User: The target is Complex 1 LYR protein domain-containing protein, from Pleocyemata.

Target sequence: MAAGGRREALALYKALLRESGKFTSYNYREYALRRVRDGFRKAKSLTTEADQKRELEMAKESLQVIKRQVVLGNLYRSPTLVIEK

Starting minibinder: SEELKGESEEEKKAVMEIIGDFRAFAEEYEAKAEALKTSDDAEAKRILLFSVEIMSNFFRALFEFLGVDGLEEHQALVARADALAETAKALVAQ

Folding the sequences together gives this model.
Amino acid sequence: MAAGGRREALALYKALLRESGKFTSYNYREYALRRVRDGFRKAKSLTTEADQKRELEMAKESLQVIKRQVVLGNLYRSPTLVIEK
Amino acid sequence: SEELKGESEEEKKAVMEIIGDFRAFAEEYEAKAEALKTSDDAEAKRILLFSVEIMSNFFRALFEFLGVDGLEEHQALVARADALAETAKALVAQ
């Protein structure tokens, strides 16, 4: 079944929720939500638990990149993030 | 619900907490939509629409991955978010 990595998905959600409350920029918050959403969608399309867990870990890494960009943006004016609909 | 019968009690609790979070976001954005009815801030209206769509799509993707998108409480929140998106579109179109 395509639902492998359920614990990883819940952990990713909790990390996102915790970190999104710290974002001062609306654009960063929404960008983080889009990136993690895309991670869930891609992971659902994969057929093995190992692939699904790997994809969720990549999404978690993307969240960490966004966190660092928020820190830099709070210290210095950052480039505008690309926001997709 | 049927989708929760195979989950541990820990997973069931987490899913219900996420439903609560989704509900809280819907309520927040509904309040913002109400406040924006008398506003001429076009950017705030577009931000509202964008926020509602992203938030709704995020929770849908999560629940679909978890295999619990059939929960009635979730489906009701999706419908509520869809209605809110239509309200936001109308505000943007003013």

Expert: All structures and outcomes here are computed predictions, so real binding may differ.

User: In the first round, does mutating the binder's isoleucine 54 to aspartate lose or gain affinity?

Expert: It gains predicted affinity and becomes the parent sequence. On helix 2, Ile54 rests against the target's Leu33 and Arg34. Aspartate instead forms salt bridges with target Arg34 and Arg37, which probably outweigh the like charge of neighbouring Glu30.

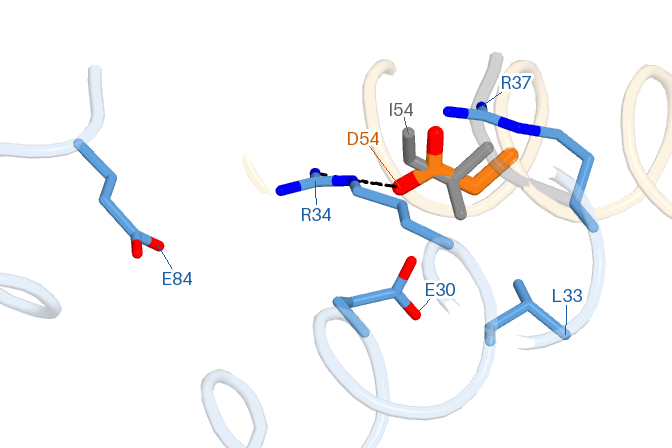
Isoleucine 54 (gray) to aspartate (orange), with target Glu30, Leu33, Arg34 and Arg37 in blue. Here and below, any dashes link polar atoms that lie close in one sampled model; a bond that most other predictions lack is treated as absent in the text.

User: Evaluate the effect of phenylalanine 58 to leucine.

Expert: Predicted affinity decreases sharply. Phe58 reaches from helix 2 into a patch formed by target Tyr13, Leu16, Leu33, Val36, Arg37 and Phe40. With leucine, the binder cannot be placed reliably, suggesting that this sequence depends on the larger ring. Phenylalanine stays.

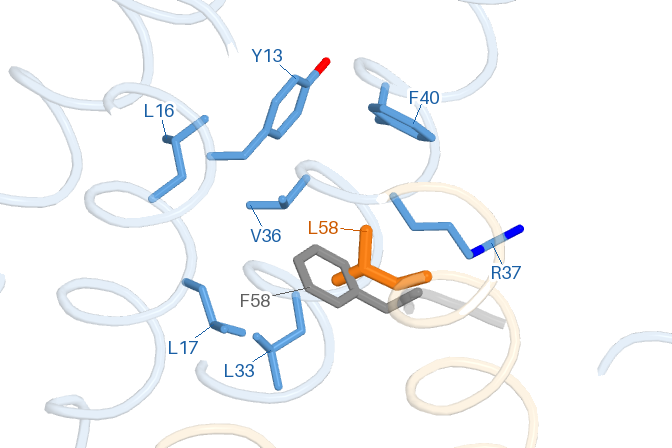
Phenylalanine 58 to leucine, among target Tyr13, Leu16, Leu33 and Phe40.

User: Is binding diminished by leucine 62 to aspartate?

Expert: Yes, predicted binding is greatly diminished, so leucine stays. Leu62, on helix 2, lies against target Tyr13 and Phe40. The variant has no dependable bound arrangement, probably because burying a charge against those rings is costly.

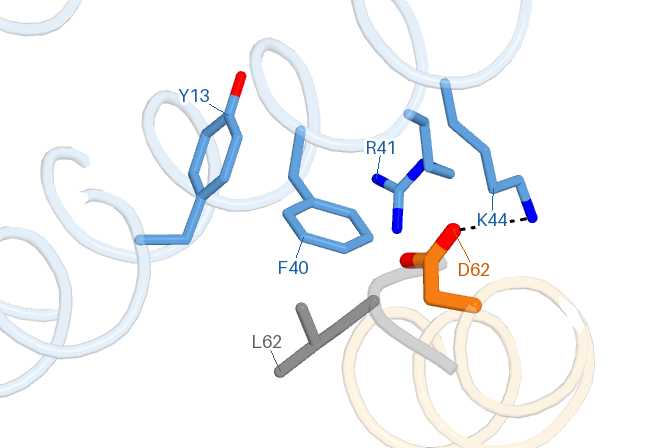
Leucine 62 to aspartate, beside target Tyr13 and Phe40.

User: Is the phenylalanine 50 to glutamine variant predicted to bind more strongly?

Expert: No, it is expected to bind more weakly and is dropped. Phe50, on helix 2, only grazes target Tyr26 and Glu30; glutamine brushes these and Arg34. Farther away, binder Leu66 loses contact with target Leu10, but nothing local explains the decline.

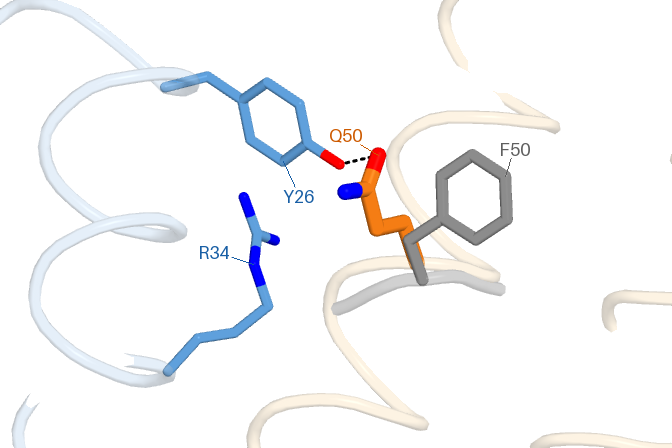
Phenylalanine 50 to glutamine, near target Tyr26 and Arg34.

User: Does glutamate 7 to phenylalanine lose or gain affinity?

Expert: Neither is predicted, so the parent sequence stands. In it, loop residue Glu7 has no consistent partner, whereas phenylalanine leans on target Arg6. Binder Gly6 gains a backbone hydrogen bond to that arginine and binder Glu11 meets target Leu10, while binder Phe25 leaves target Leu17.

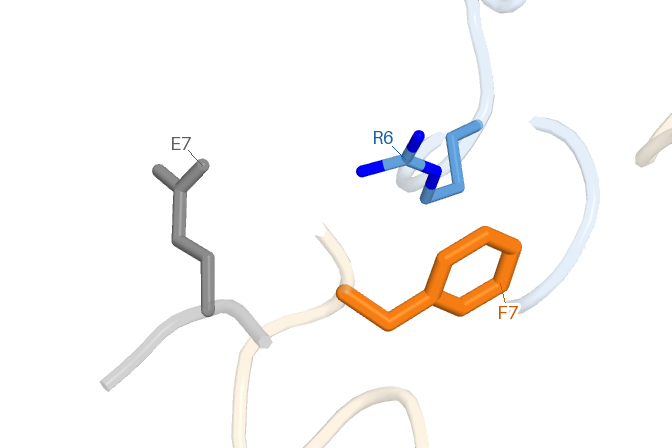
Glutamate 7 to phenylalanine near target Arg6, with the old binder laid onto the new pose.

User: What does alanine 61 to glycine do to affinity?

Expert: Modelled affinity decreases steeply, and alanine stays. Ala61 touches target Arg41, while glycine merely skims target Arg37 and Phe40. Binder Asn57 gains contact with that Arg37, but removing the methyl group likely costs both close packing and stability in helix 2.

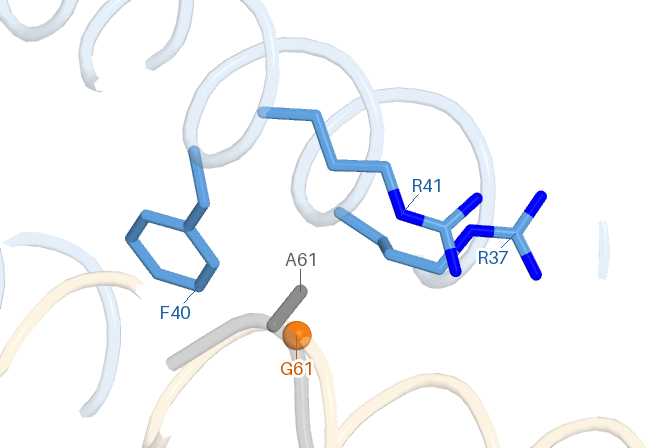
Alanine 61 to glycine, facing target Arg37, Phe40 and Arg41.

User: Does phenylalanine 50 to asparagine diminish binding?

Expert: No, predicted binding is about the same. Both side chains make only glancing contact with target Tyr26 and Glu30, so the ring seems dispensable. The parent sequence is unchanged.

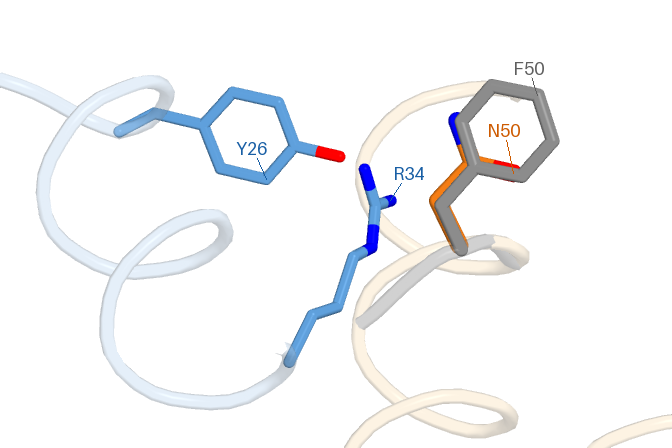
Phenylalanine 50 to asparagine, near target Tyr26 and Arg34.

User: Should aspartate 54 to histidine bind more strongly?

Expert: No, it is predicted to bind more weakly. Histidine hardly reaches target Glu30, Arg34 and Arg37, and the salt bridges disappear. A mostly neutral ring presumably suits the arginines less well, so aspartate stays.

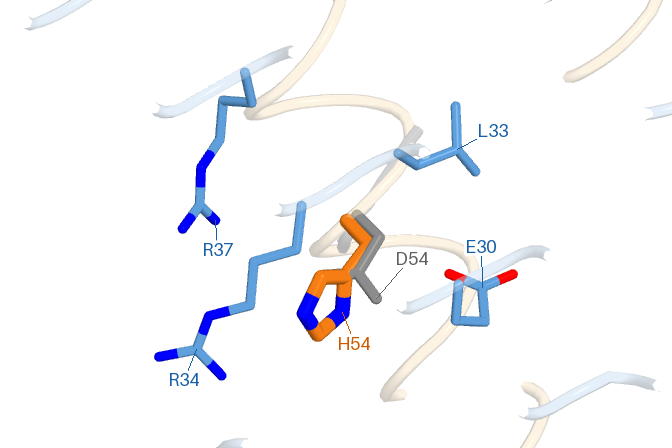
Aspartate 54 to histidine, with target Glu30, Arg34 and Arg37.

User: Does leucine 66 to tryptophan lose or gain affinity?

Expert: It loses a great deal of predicted affinity and is discarded. Leu66, on helix 2, nestles against target Arg6 and Leu10, with a backbone hydrogen bond to the arginine. The variant finds no convincing placement, perhaps because the indole is too bulky.

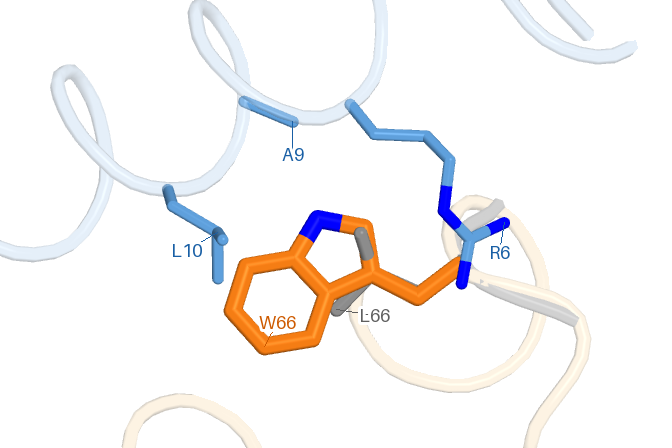
Leucine 66 to tryptophan, laid onto the earlier design's pose, with target Arg6, Ala9 and Leu10.

User: Evaluate glutamate 7 to phenylalanine together with phenylalanine 58 to leucine.

Expert: Predicted affinity increases, and both mutations enter the parent sequence. Phe7 rests on target Arg6, while Leu58 keeps target Leu16, Val36, Arg37 and Phe40 but gives up Tyr13 and Leu33. Binder Gly6 hydrogen-bonds to target Arg6, and contact with target Leu10 passes from binder Leu66 to Glu11.

Separately, the first mutation is neutral and the second very harmful, so the gain belongs to the pair. The loop contacts may help the binder accommodate leucine, though that is an inference.

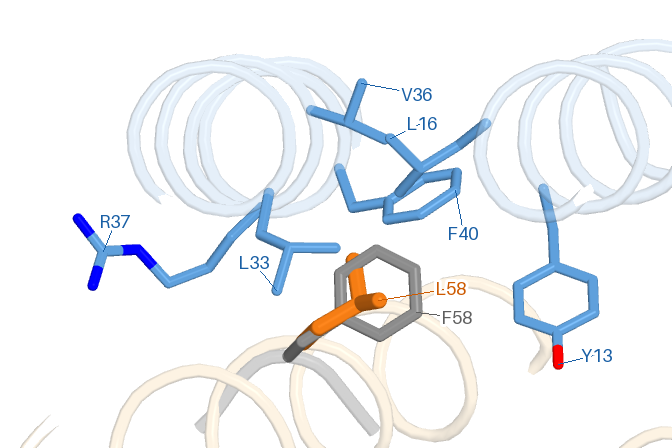
Phenylalanine 58 to leucine, with target Leu16, Val36, Arg37 and Phe40.

User: Is binding diminished by aspartate 21 to isoleucine?

Expert: Yes, severely in the prediction, which yields no trustworthy complex. Asp21, on helix 1, touches and hydrogen-bonds to target Tyr13. Isoleucine cannot make that bond and may be too greasy for this spot. Aspartate stays.

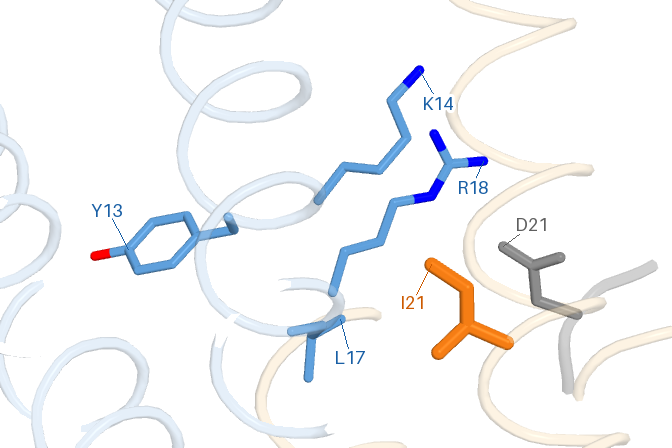
Aspartate 21 to isoleucine, near target Tyr13, Lys14 and Leu17.

User: Is leucine 58 to aspartate expected to strengthen binding?

Expert: No, predicted binding is comparable, and leucine stays. Aspartate loses target Val36 and Phe40 but reaches Leu33, and forms a salt bridge with target Arg37 plus a hydrogen bond to its backbone. Among other shifts, binder Glu17 pairs with target Lys14, while binder Asp21 loses its hydrogen bond. New polar contacts may offset the lost hydrophobic ones.

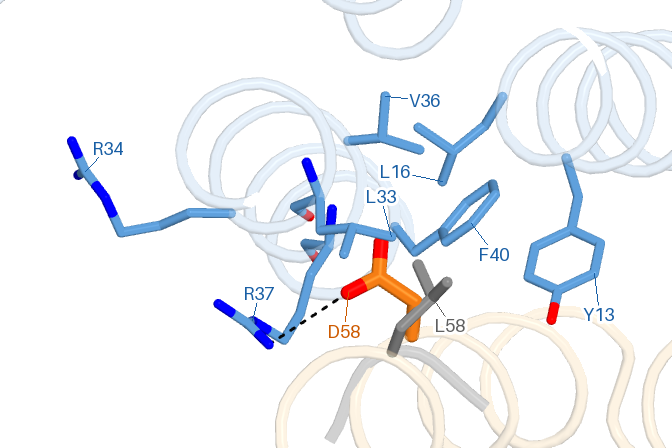
Leucine 58 to aspartate, among target Leu16, Leu33, Arg37 and Phe40.

User: Does alanine 61 to aspartate lose or gain affinity?

Expert: It loses heavily in predicted affinity, so alanine stays. Ala61 now sits against target Arg37, and aspartate forms salt bridges with both that residue and target Arg41. However, binder Asp54 loses its hold on target Glu30 and Arg34, salt bridge included. The larger, charged side chain may disturb how the helix sits.

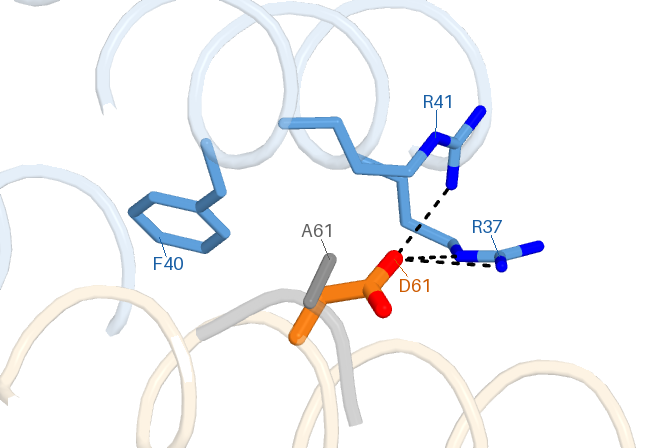
Alanine 61 to aspartate, facing target Arg37, Phe40 and Arg41.

User: How does isoleucine 47 to lysine affect affinity?

Expert: Computed affinity increases, and Lys47 joins the parent sequence. Either side chain, on helix 2, lies against target Tyr26, so the benefit may be indirect. Binder Glu17 gains a salt bridge to target Lys14, binder Ile18 touches that same lysine, and binder Ser51 hydrogen-bonds to target Glu30. Meanwhile, the binder loses the Asp21 hydrogen bond and contacts made by Phe25 and Phe59.

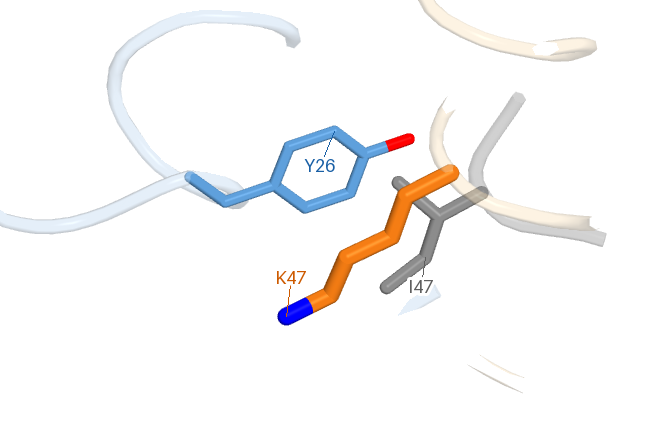
Isoleucine 47 to lysine, beside target Tyr26.

User: Does phenylalanine 50 to isoleucine diminish binding?

Expert: No, modelled binding holds about level. Isoleucine skims target Tyr26 and Glu30 as the ring does, adding only a faint touch on target Arg34. The parent sequence stands.

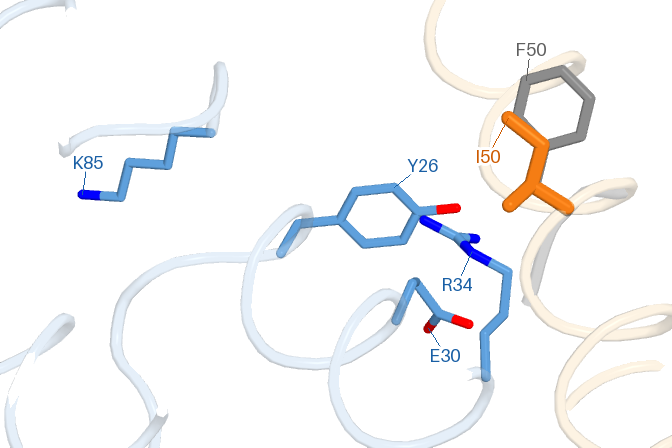
Phenylalanine 50 to isoleucine, near target Tyr26, Glu30 and Arg34.

User: Would phenylalanine 59 to aspartate bind more strongly?

Expert: No, the prediction is comparable, and phenylalanine stays. Phe59, on helix 2, now scarcely meets target Tyr13, whereas aspartate contacts it and adds a hydrogen bond. Binder Asp54 also loses contact with target Glu30. The cost of stripping water from the new carboxylate may cancel its benefit.

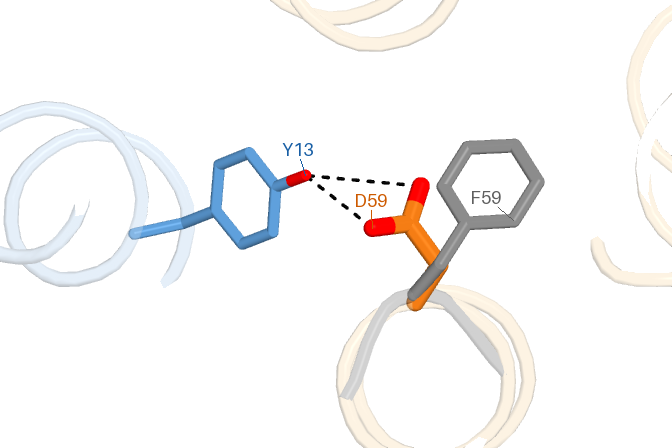
Phenylalanine 59 to aspartate, beside target Tyr13.

User: This round combines phenylalanine 50 to tryptophan with aspartate 54 to tyrosine. Does it lose or gain affinity?

Expert: A large loss is predicted, and neither mutation is kept. Trp50 settles against target Tyr26 and Tyr54 against target Glu30, but the salt bridge to target Arg34 vanishes. Losing that charge is a plausible cause, consistent with the histidine variant, although this round cannot separate the mutations.

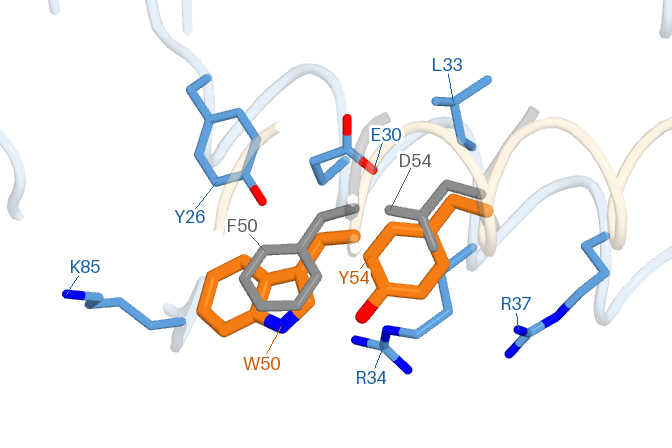
Phenylalanine 50 to tryptophan and aspartate 54 to tyrosine, with target Tyr26, Glu30 and Arg34.

User: Evaluate lysine 47 to tyrosine.

Expert: There is no discernible effect on predicted affinity, so lysine stays. Tyrosine preserves the contact with target Tyr26, and binder Met55 picks up target Leu33. A ring apparently serves about as well as lysine's long chain.

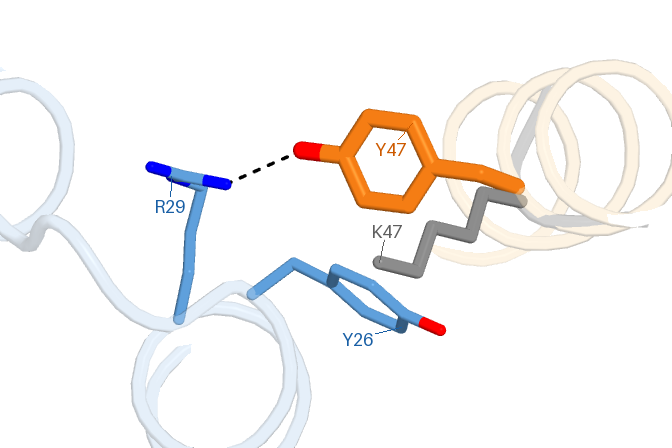
Lysine 47 to tyrosine, near target Tyr26 and Arg29.

User: Is binding diminished by phenylalanine 50 to aspartate?

Expert: No, expected binding is about equal. Aspartate replaces the ring's marginal contacts with a hydrogen bond to target Tyr26, and binder Met55 again meets target Leu33. Competition from water may leave such a peripheral bond worth little. The mutation is not kept.

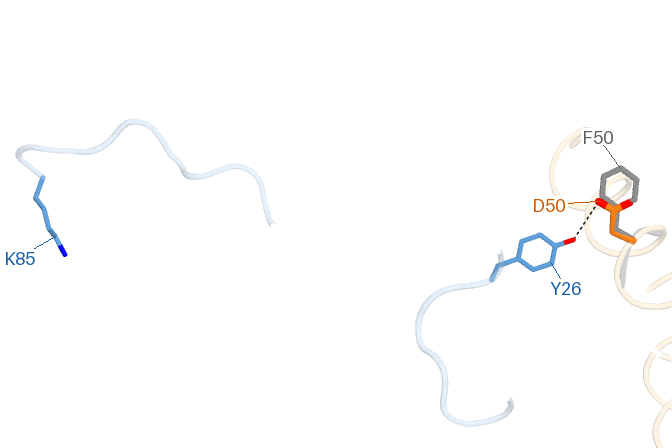
Phenylalanine 50 to aspartate, near target Tyr26 and Lys85.

User: Which design ranks highest, and what does this target want from a binder?

Expert: The best design is: SEELKGFSEEEKKAVMEIIGDFRAFAEEYEAKAEALKTSDDAEAKRKLLFSVEDMSNLFRALFEFLGVDGLEEHQALVARADALAETAKALVAQ

It carries Phe7, Lys47, Asp54 and Leu58, and is predicted to bind far better than the start, with a confidently modelled interface.

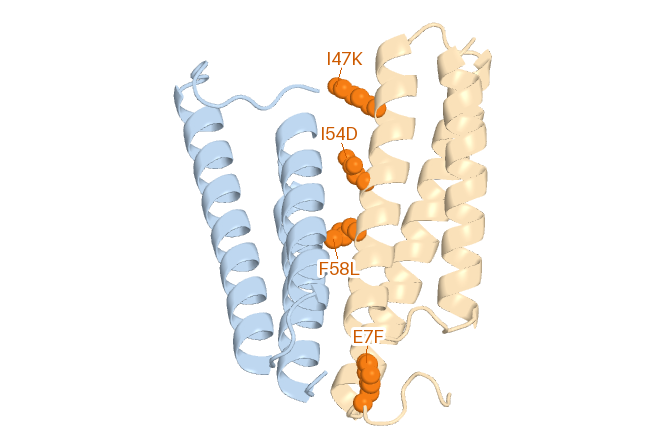
The final complex, with the target pale blue, the binder pale orange and side chains that differ from the start as orange spheres.

The predictions favor a largely hydrophobic face on helix 2: Leu58 and Leu62 against target Tyr13 and Phe40, Leu66 against target Arg6 and Leu10, and the unvaried Phe65 against target Ala9, Ala43 and Leu56. Binder position 58 depends on context, with leucine favored only alongside Phe7, where aspartate is also tolerated.

Around that face, they favor aspartate at binder position 54 opposite target Arg34, alanine at 61, aspartate at 21, and lysine or tyrosine at 47 beside target Tyr26. Binder position 59 accepts phenylalanine or aspartate, and 50 accepts several side chains without gain, though glutamine fares worse.

They disfavor aspartate at binder position 62, tryptophan at 66, isoleucine at 21, glycine or aspartate at 61, and probably rings at 54. An added salt bridge or hydrogen bond does not by itself ensure better predicted binding, so each needs weighing against the contacts it displaces.